Side-chain substitutions in a minibinder against a bacterial methyltransferase

Our target is a bacterial methylated-DNA--protein-cysteine methyltransferase, with this sequence: MHPKNQDKTILNITYVDTDLGLMIACASKKGICMFEFADYEHLELQITQISKACKATLVKGENPYFDTLRQQLKEYFKGERKEFDIPLDLVGTDFQKKVWKSLMQIPYGTTISYGEQAKRIGKPKAVRAVANANAKNKISIILPCHRVIGANGKLTGYGGGLWRKEKLLEFEQQHNNIR

We start from this 70-residue minibinder: MSEEEREELRREYMQEIGRILAYIADNYPEEEAEKKFKKIKKKVKKSSLFSKRDVKILERVFRILLGLLN

Predicted starting complex, target first:
Amino acid sequence: MHPKNQDKTILNITYVDTDLGLMIACASKKGICMFEFADYEHLELQITQISKACKATLVKGENPYFDTLRQQLKEYFKGERKEFDIPLDLVGTDFQKKVWKSLMQIPYGTTISYGEQAKRIGKPKAVRAVANANAKNKISIILPCHRVIGANGKLTGYGGGLWRKEKLLEFEQQHNNIR
Amino acid sequence: MSEEEREELRREYMQEIGRILAYIADNYPEEEAEKKFKKIKKKVKKSSLFSKRDVKILERVFRILLGLLN
């Protein structure tokens, strides 16, 4: 039986400049697997977790998915793009992926509650579990967890900081009247 | 300057420094890049605008940009 530790997958890692600050992106052959703010407190742990889950070596380098990402982000921050169209390689449990996929169904410039999200995925009693899965979102902006808020309308958390969640919501609302 | 204005200024400088670190990481050999970062870090540490946490964030970003995470 041959050792398998030499047949590791490659994850490309790069930086992306955005209006909300410098971000770090990772991609596999399947798609973007991480897009996170460079000042995110637990960034190194998240990168390590993704690398281990993918059994991958991190390699600084460009990837065609990064070119697509930069172009779509440019359009997004101009108010011209309201949905992302880029392959994603979601790293997480089946439940987490179900929650994360539901995020893409929340219309630009709108919000829903955690309870509403739980209903949409067919697990209306799992509100705390849904909130926890949203907190584990590794692909910021593209998976729009900033659009999920508390039932009382309060912003309750965001890995990039509540100021970014607030700015994203304001930005989307300001540009939502353009059809 | 209000506390809110000071925080916004800090965020703006952190973004600009990040762009400089990315340029350094892309355009210099590792040893030279580290020397340049050491000078930037010294300036950041002297400024009352930045905290020790900010310095640690910049160190983290620089390591990632140099490809030193495994």

On one side of the site, the target's strands present Tyr15, Asp17, Leu22, Ile24 and Lys60, next to a loop carrying Leu20 and Gly21, with Trp163 nearby. On the other, an acidic loop from Ala38 to Glu41 leads into a helix bearing Leu43 and Glu44. The binder's first helix runs from target Trp163 to Tyr15, while its third reaches from the acidic loop to the strands.

All structures and outcomes here are computed, so read every effect on binding as a prediction. Each design is built from, and compared with, the best so far, which we call the template.

1. We begin with p.Arg53His and p.Ile57His in the third helix, which are predicted to be tolerated, with no clear change. Binder position 53 gives up a glancing contact with target Glu41, and His57 only brushes target Asp39, where isoleucine rests more fully. Neither original contact seems essential, although adjustments further along the helix may compensate. The starting design remains the template.

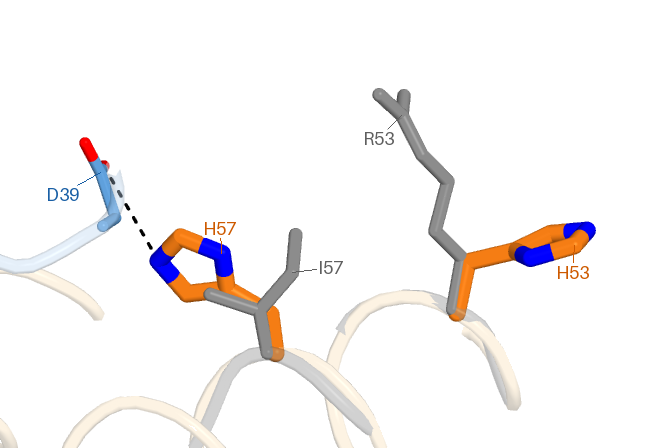
Substitutions p.Ile57His and p.Arg53His near target Asp39, with the old binder laid onto the new pose; in close-ups, old side chains are gray, new ones orange and target residues blue. The close-ups each come from a single predicted structure, whose polar contacts are dashed; the description keeps to bonds found in a majority of the models.

2. With p.Arg11Lys and p.Arg19Val in the first helix, the design underperforms in silico. In the template, Arg11 lies against target Trp163 and Arg19 forms a salt bridge with target Asp17. Valine cannot supply that charge, a plausible cost, but the new complex is too uncertain for us to read its contacts. Neither substitution is kept.

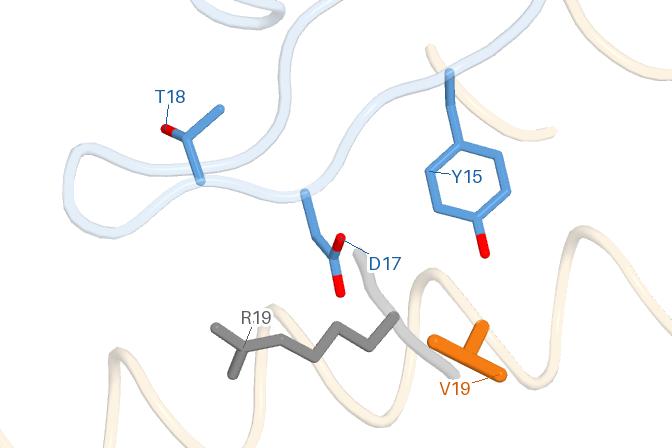
Substitution p.Arg19Val beside target Tyr15, Asp17 and Thr18.

3. The pair p.Arg60Gln and p.Leu65Asn is predicted to be damaging. Binder Gln60 still hydrogen-bonds to the target backbone but loses the salt bridge to target Glu44. Binder Asn65 stays against target Tyr15 and adds a hydrogen bond to target Lys60. That bond may be poor compensation for putting a polar amide beside an aromatic ring, though either substitution could be responsible. The template stands.

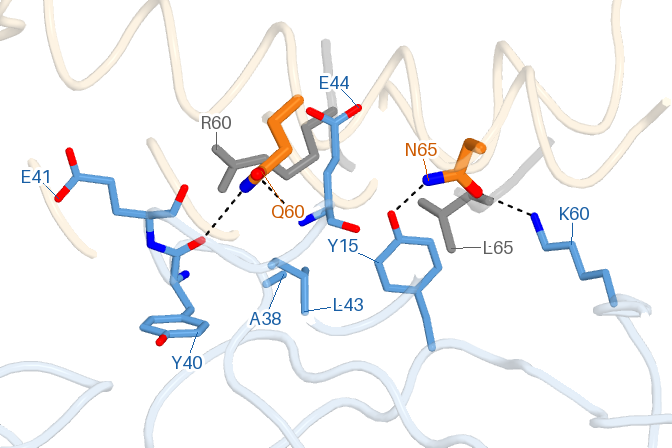
Substitutions p.Arg60Gln and p.Leu65Asn among target residues including Tyr15, Tyr40, Glu44 and Lys60.

4. Next come p.Leu65Trp and p.Leu69Trp, and this design underperforms in silico. Binder Trp65 retains target Tyr15 and adds Thr14, plus a backbone hydrogen bond with target Lys60. In the binder's tail, Trp69 leans on target Glu44 and Ile47, where leucine only grazes the surface. These added contacts do not explain the decline, and we keep both leucines.

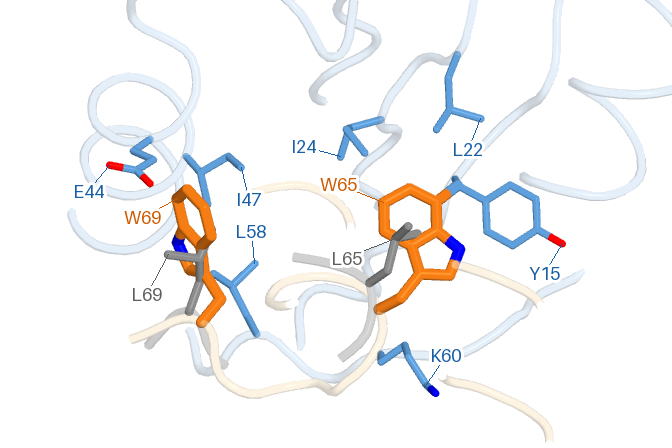
Substitutions p.Leu65Trp and p.Leu69Trp with target residues including Tyr15, Glu44, Ile47 and Lys60.

5. Combining p.Arg11Val with p.Leu69Val is predicted to be neutral. The shorter binder Val11 only skims target Trp163, while Val69 settles against target Ile13 and Leu58. A loss at one end may offset a gain at the other, or both may matter little. The template is unchanged.

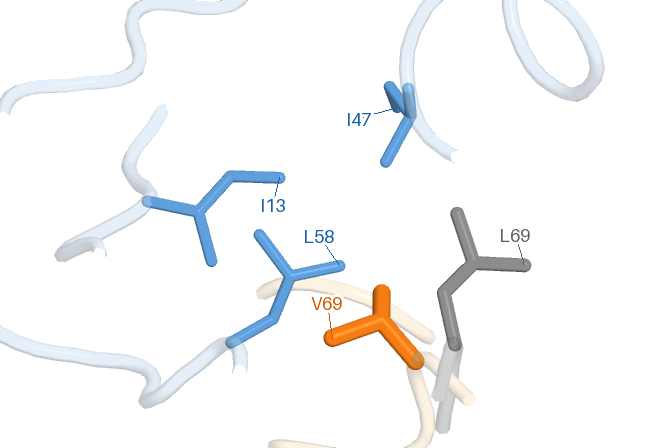
Substitution p.Leu69Val near target Ile13, Ile47 and Leu58.

6. The design carrying p.Gln15Met and p.Arg60Met outperforms the template in silico by a wide margin. Where binder Gln15 meets only target Gly21, methionine also reaches Leu20 and Trp163, a largely nonpolar patch that should suit its flexible, hydrophobic chain. Binder Met60 stays against target Leu43 and Glu44 but gives up arginine's hydrogen bonds and salt bridge. Elsewhere, binder Arg19 gains a hydrogen bond to the backbone of target Thr18, and binder Leu65 reaches target Leu22. We cannot divide the credit, and both substitutions enter the template.

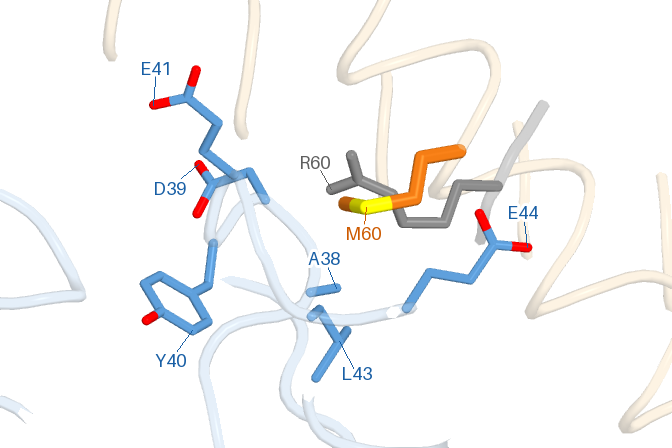
Substitution p.Arg60Met beside target Ala38 to Glu41, Leu43 and Glu44.

7. Now p.Met60Asn and p.Arg63Lys together are predicted to be advantageous. Binder Asn60 has no lasting contact with the target, which suggests that methionine's contacts there are dispensable. Binder Lys63 preserves the salt bridge to target Glu44 and also lies against that residue, perhaps a closer fit for the same charge. Binder Val61 additionally meets target Asp39. We carry both substitutions forward.

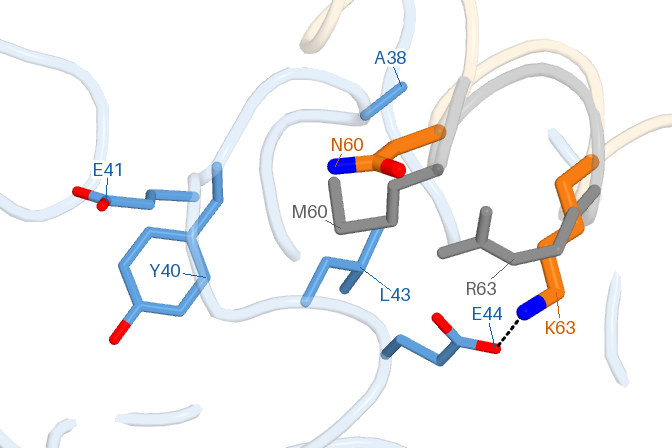
Substitutions p.Met60Asn and p.Arg63Lys with target Ala38, Tyr40, Glu41, Leu43 and Glu44.

8. Introducing p.Met15Gln and p.Leu65Val is predicted to be severely damaging. Binder position 15 loses target Leu20 and Trp163, keeping only Gly21. Binder Val65 retains target Tyr15 and gains a backbone hydrogen bond with target Lys60, but no longer reaches Leu22. Reduced nonpolar coverage by both helices is a likely cause, and the template stays.

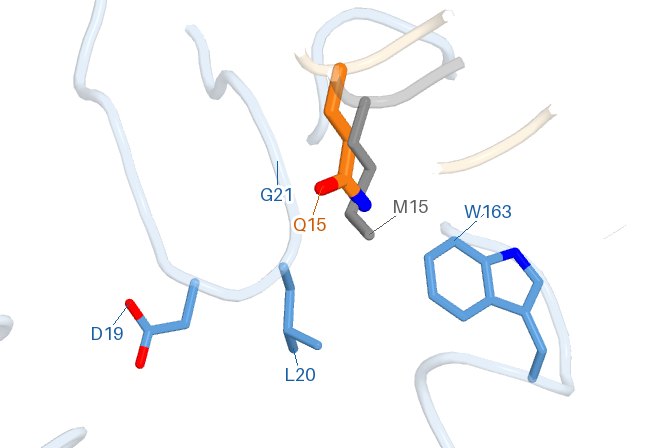
Substitution p.Met15Gln near target Asp19, Leu20, Gly21 and Trp163.

9. With p.Asn60Arg and p.Leu69His, the design outperforms the template in silico. The restored binder Arg60 hydrogen-bonds to the backbone of target Asp39 and rests against Glu41, placing positive charge by the acidic loop. Binder position 69 lets go of target Tyr15 and Lys60, while binder Asp26 gains contact with that ring and a salt bridge to that lysine. These gains may outweigh the losses, which include binder Met15 parting from target Trp163. This becomes the template.

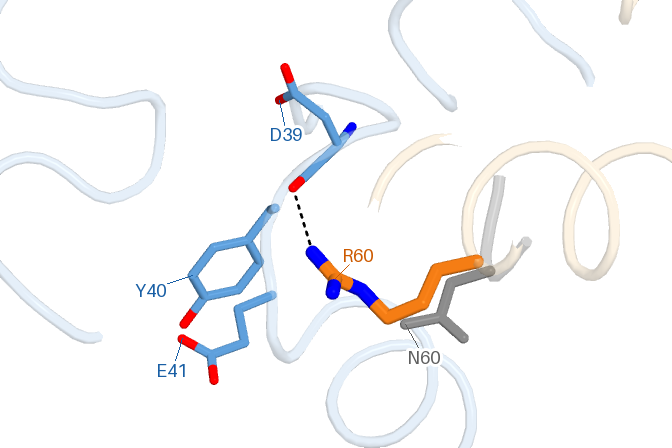
Substitution p.Asn60Arg beside target Asp39, Tyr40 and Glu41.

10. For p.Met15Glu with p.Ile57Tyr, the prediction is heavily damaging. The template has Met15 on target Leu20 and Gly21, and Ile57 on target Asp39, but this design cannot be placed reliably. A carboxylate may be unwelcome on a nonpolar patch close to target Asp17 and Asp19, and tyrosine may crowd the acidic loop. We keep neither.

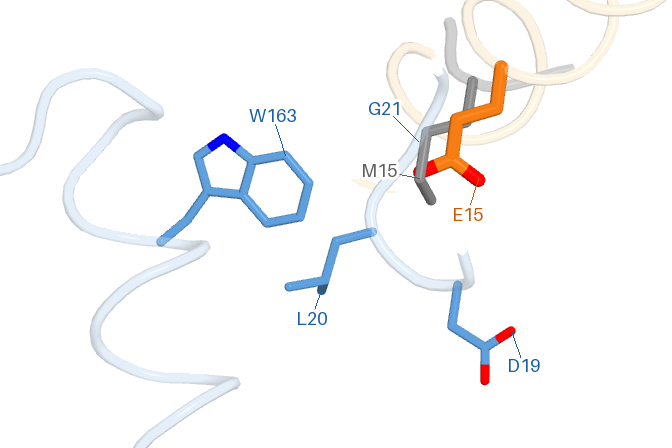
Substitution p.Met15Glu with target Asp19, Leu20, Gly21 and Trp163.

11. A design with p.Met15Ser and p.Arg19Thr greatly underperforms in silico. Binder Ser15 trades contact with target Leu20 and Gly21 for a hydrogen bond to Asp17. Binder Thr19 loses both the salt bridge to target Asp17 and the bond to the Thr18 backbone. These small polar side chains seem too short to do the same work, so the template holds.

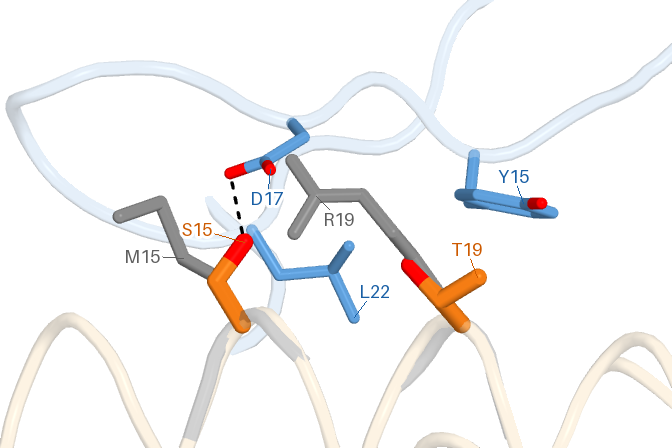
Substitutions p.Met15Ser and p.Arg19Thr near target Tyr15, Asp17 and Leu22, with the old binder laid onto the new pose.

12. Together, p.Ala22Tyr and p.Leu65Glu are predicted to be strongly damaging. In the template, both positions touch target Tyr15, and Leu65 also meets target Leu22. The variant yields no trustworthy arrangement, so we can only infer that extra bulk, a partly buried charge, or both suit this surface poorly. We set it aside.

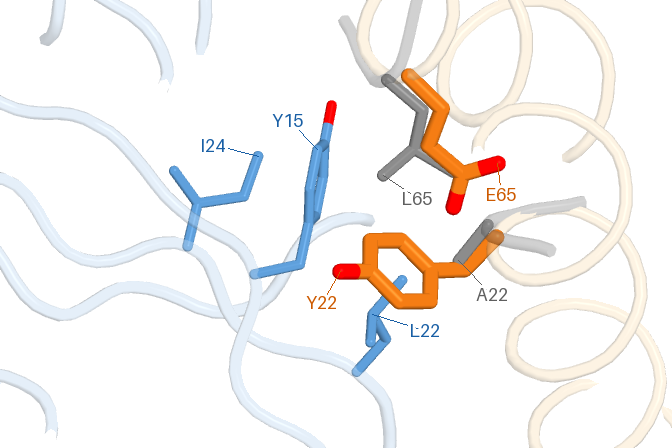
Substitutions p.Leu65Glu and p.Ala22Tyr around target Tyr15, Leu22 and Ile24.

13. Pairing p.Arg19His with p.Ala22Tyr gives a design that underperforms sharply in silico. Binder His19 hydrogen-bonds to target Asp17, without arginine's salt bridge or backbone bond. Binder Tyr22 still touches target Tyr15, but the binder shifts and its Asp26 loses hold of that same residue. The larger ring may force the shift, although its effect is not isolated. Neither substitution goes forward.

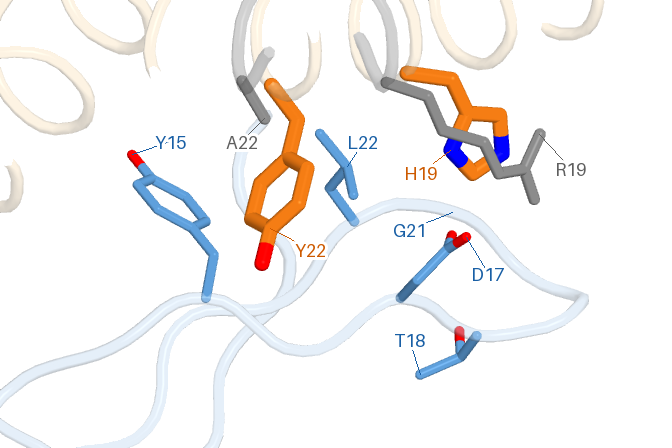
Substitutions p.Arg19His and p.Ala22Tyr with target Tyr15, Asp17, Thr18, Gly21 and Leu22.

14. Substitutions p.Leu65Ala and p.Asn70Asp are predicted to be highly damaging. Binder Ala65 keeps target Tyr15 but falls short of Leu22, and binder Val61 and Lys63 also lose some contact. Since binder position 70 has no stable partner before or after, the shortened side chain at 65 is the likelier cause. We retain the template.

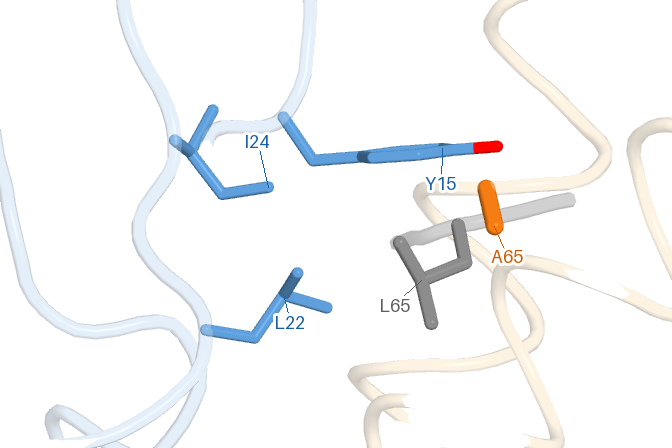
Substitution p.Leu65Ala facing target Tyr15, Leu22 and Ile24.

15. Given p.Arg11Leu and p.Val61Ser, the design underperforms in silico by a large margin. Binder Leu11 maintains contact with target Trp163. Binder Ser61 replaces valine's fit against target Ala38 and Asp39 with a hydrogen bond to the Ala38 backbone, and binder Arg60 loses its own backbone bond. This suggests that a polar bond cannot replace nonpolar contact here, and both substitutions are dropped.

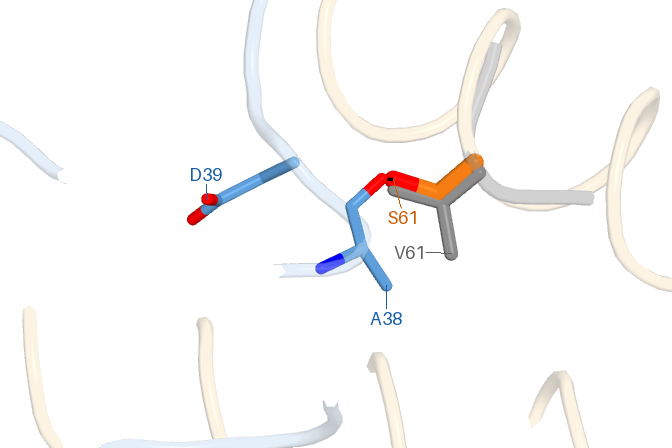
Substitution p.Val61Ser beside target Ala38 and Asp39.

The best overall is design 9, which far outperforms the start in silico. Its net substitutions are p.Gln15Met, p.Arg63Lys and p.Leu69His, giving this sequence: MSEEEREELRREYMMEIGRILAYIADNYPEEEAEKKFKKIKKKVKKSSLFSKRDVKILERVFKILLGLHN

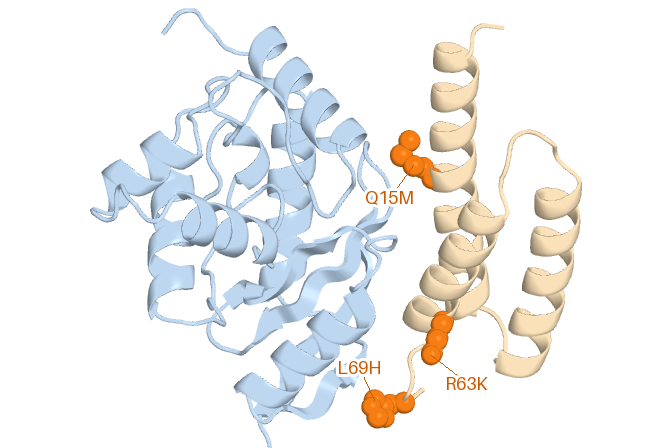
The whole final complex, with the target pale blue, the binder pale orange and side chains that differ from the start as orange spheres.

So what does this target want? Substitutions come in pairs throughout, so preferences at single positions are inferences. On the binder's first helix, the predictions favor a flexible hydrophobic methionine at 15 over target Leu20 and Gly21, arginine at 19 for target Asp17 and the Thr18 backbone, and a small residue at 22 against target Tyr15. Binder Asp26, never varied, links target Tyr15 and Lys60.

On the third helix, they favor valine at 61 against target Ala38 and Asp39, lysine at 63 for target Glu44, and leucine at 65 spanning target Tyr15 and Leu22. Binder Ile64, also unvaried, covers target Ile24 and Leu43. Arginine at binder position 60 suits the acidic loop, but that position appears adaptable, as do 11, 53 and 69.

The predictions argue against polar or charged replacements at binder positions 15, 61 and 65, against losing arginine at 19, and against a bulky ring at 22. At 65, designs with either smaller or larger side chains than leucine fare worse. Across the series, a new hydrogen bond is no assurance of better predicted binding when it comes at the expense of a good nonpolar fit.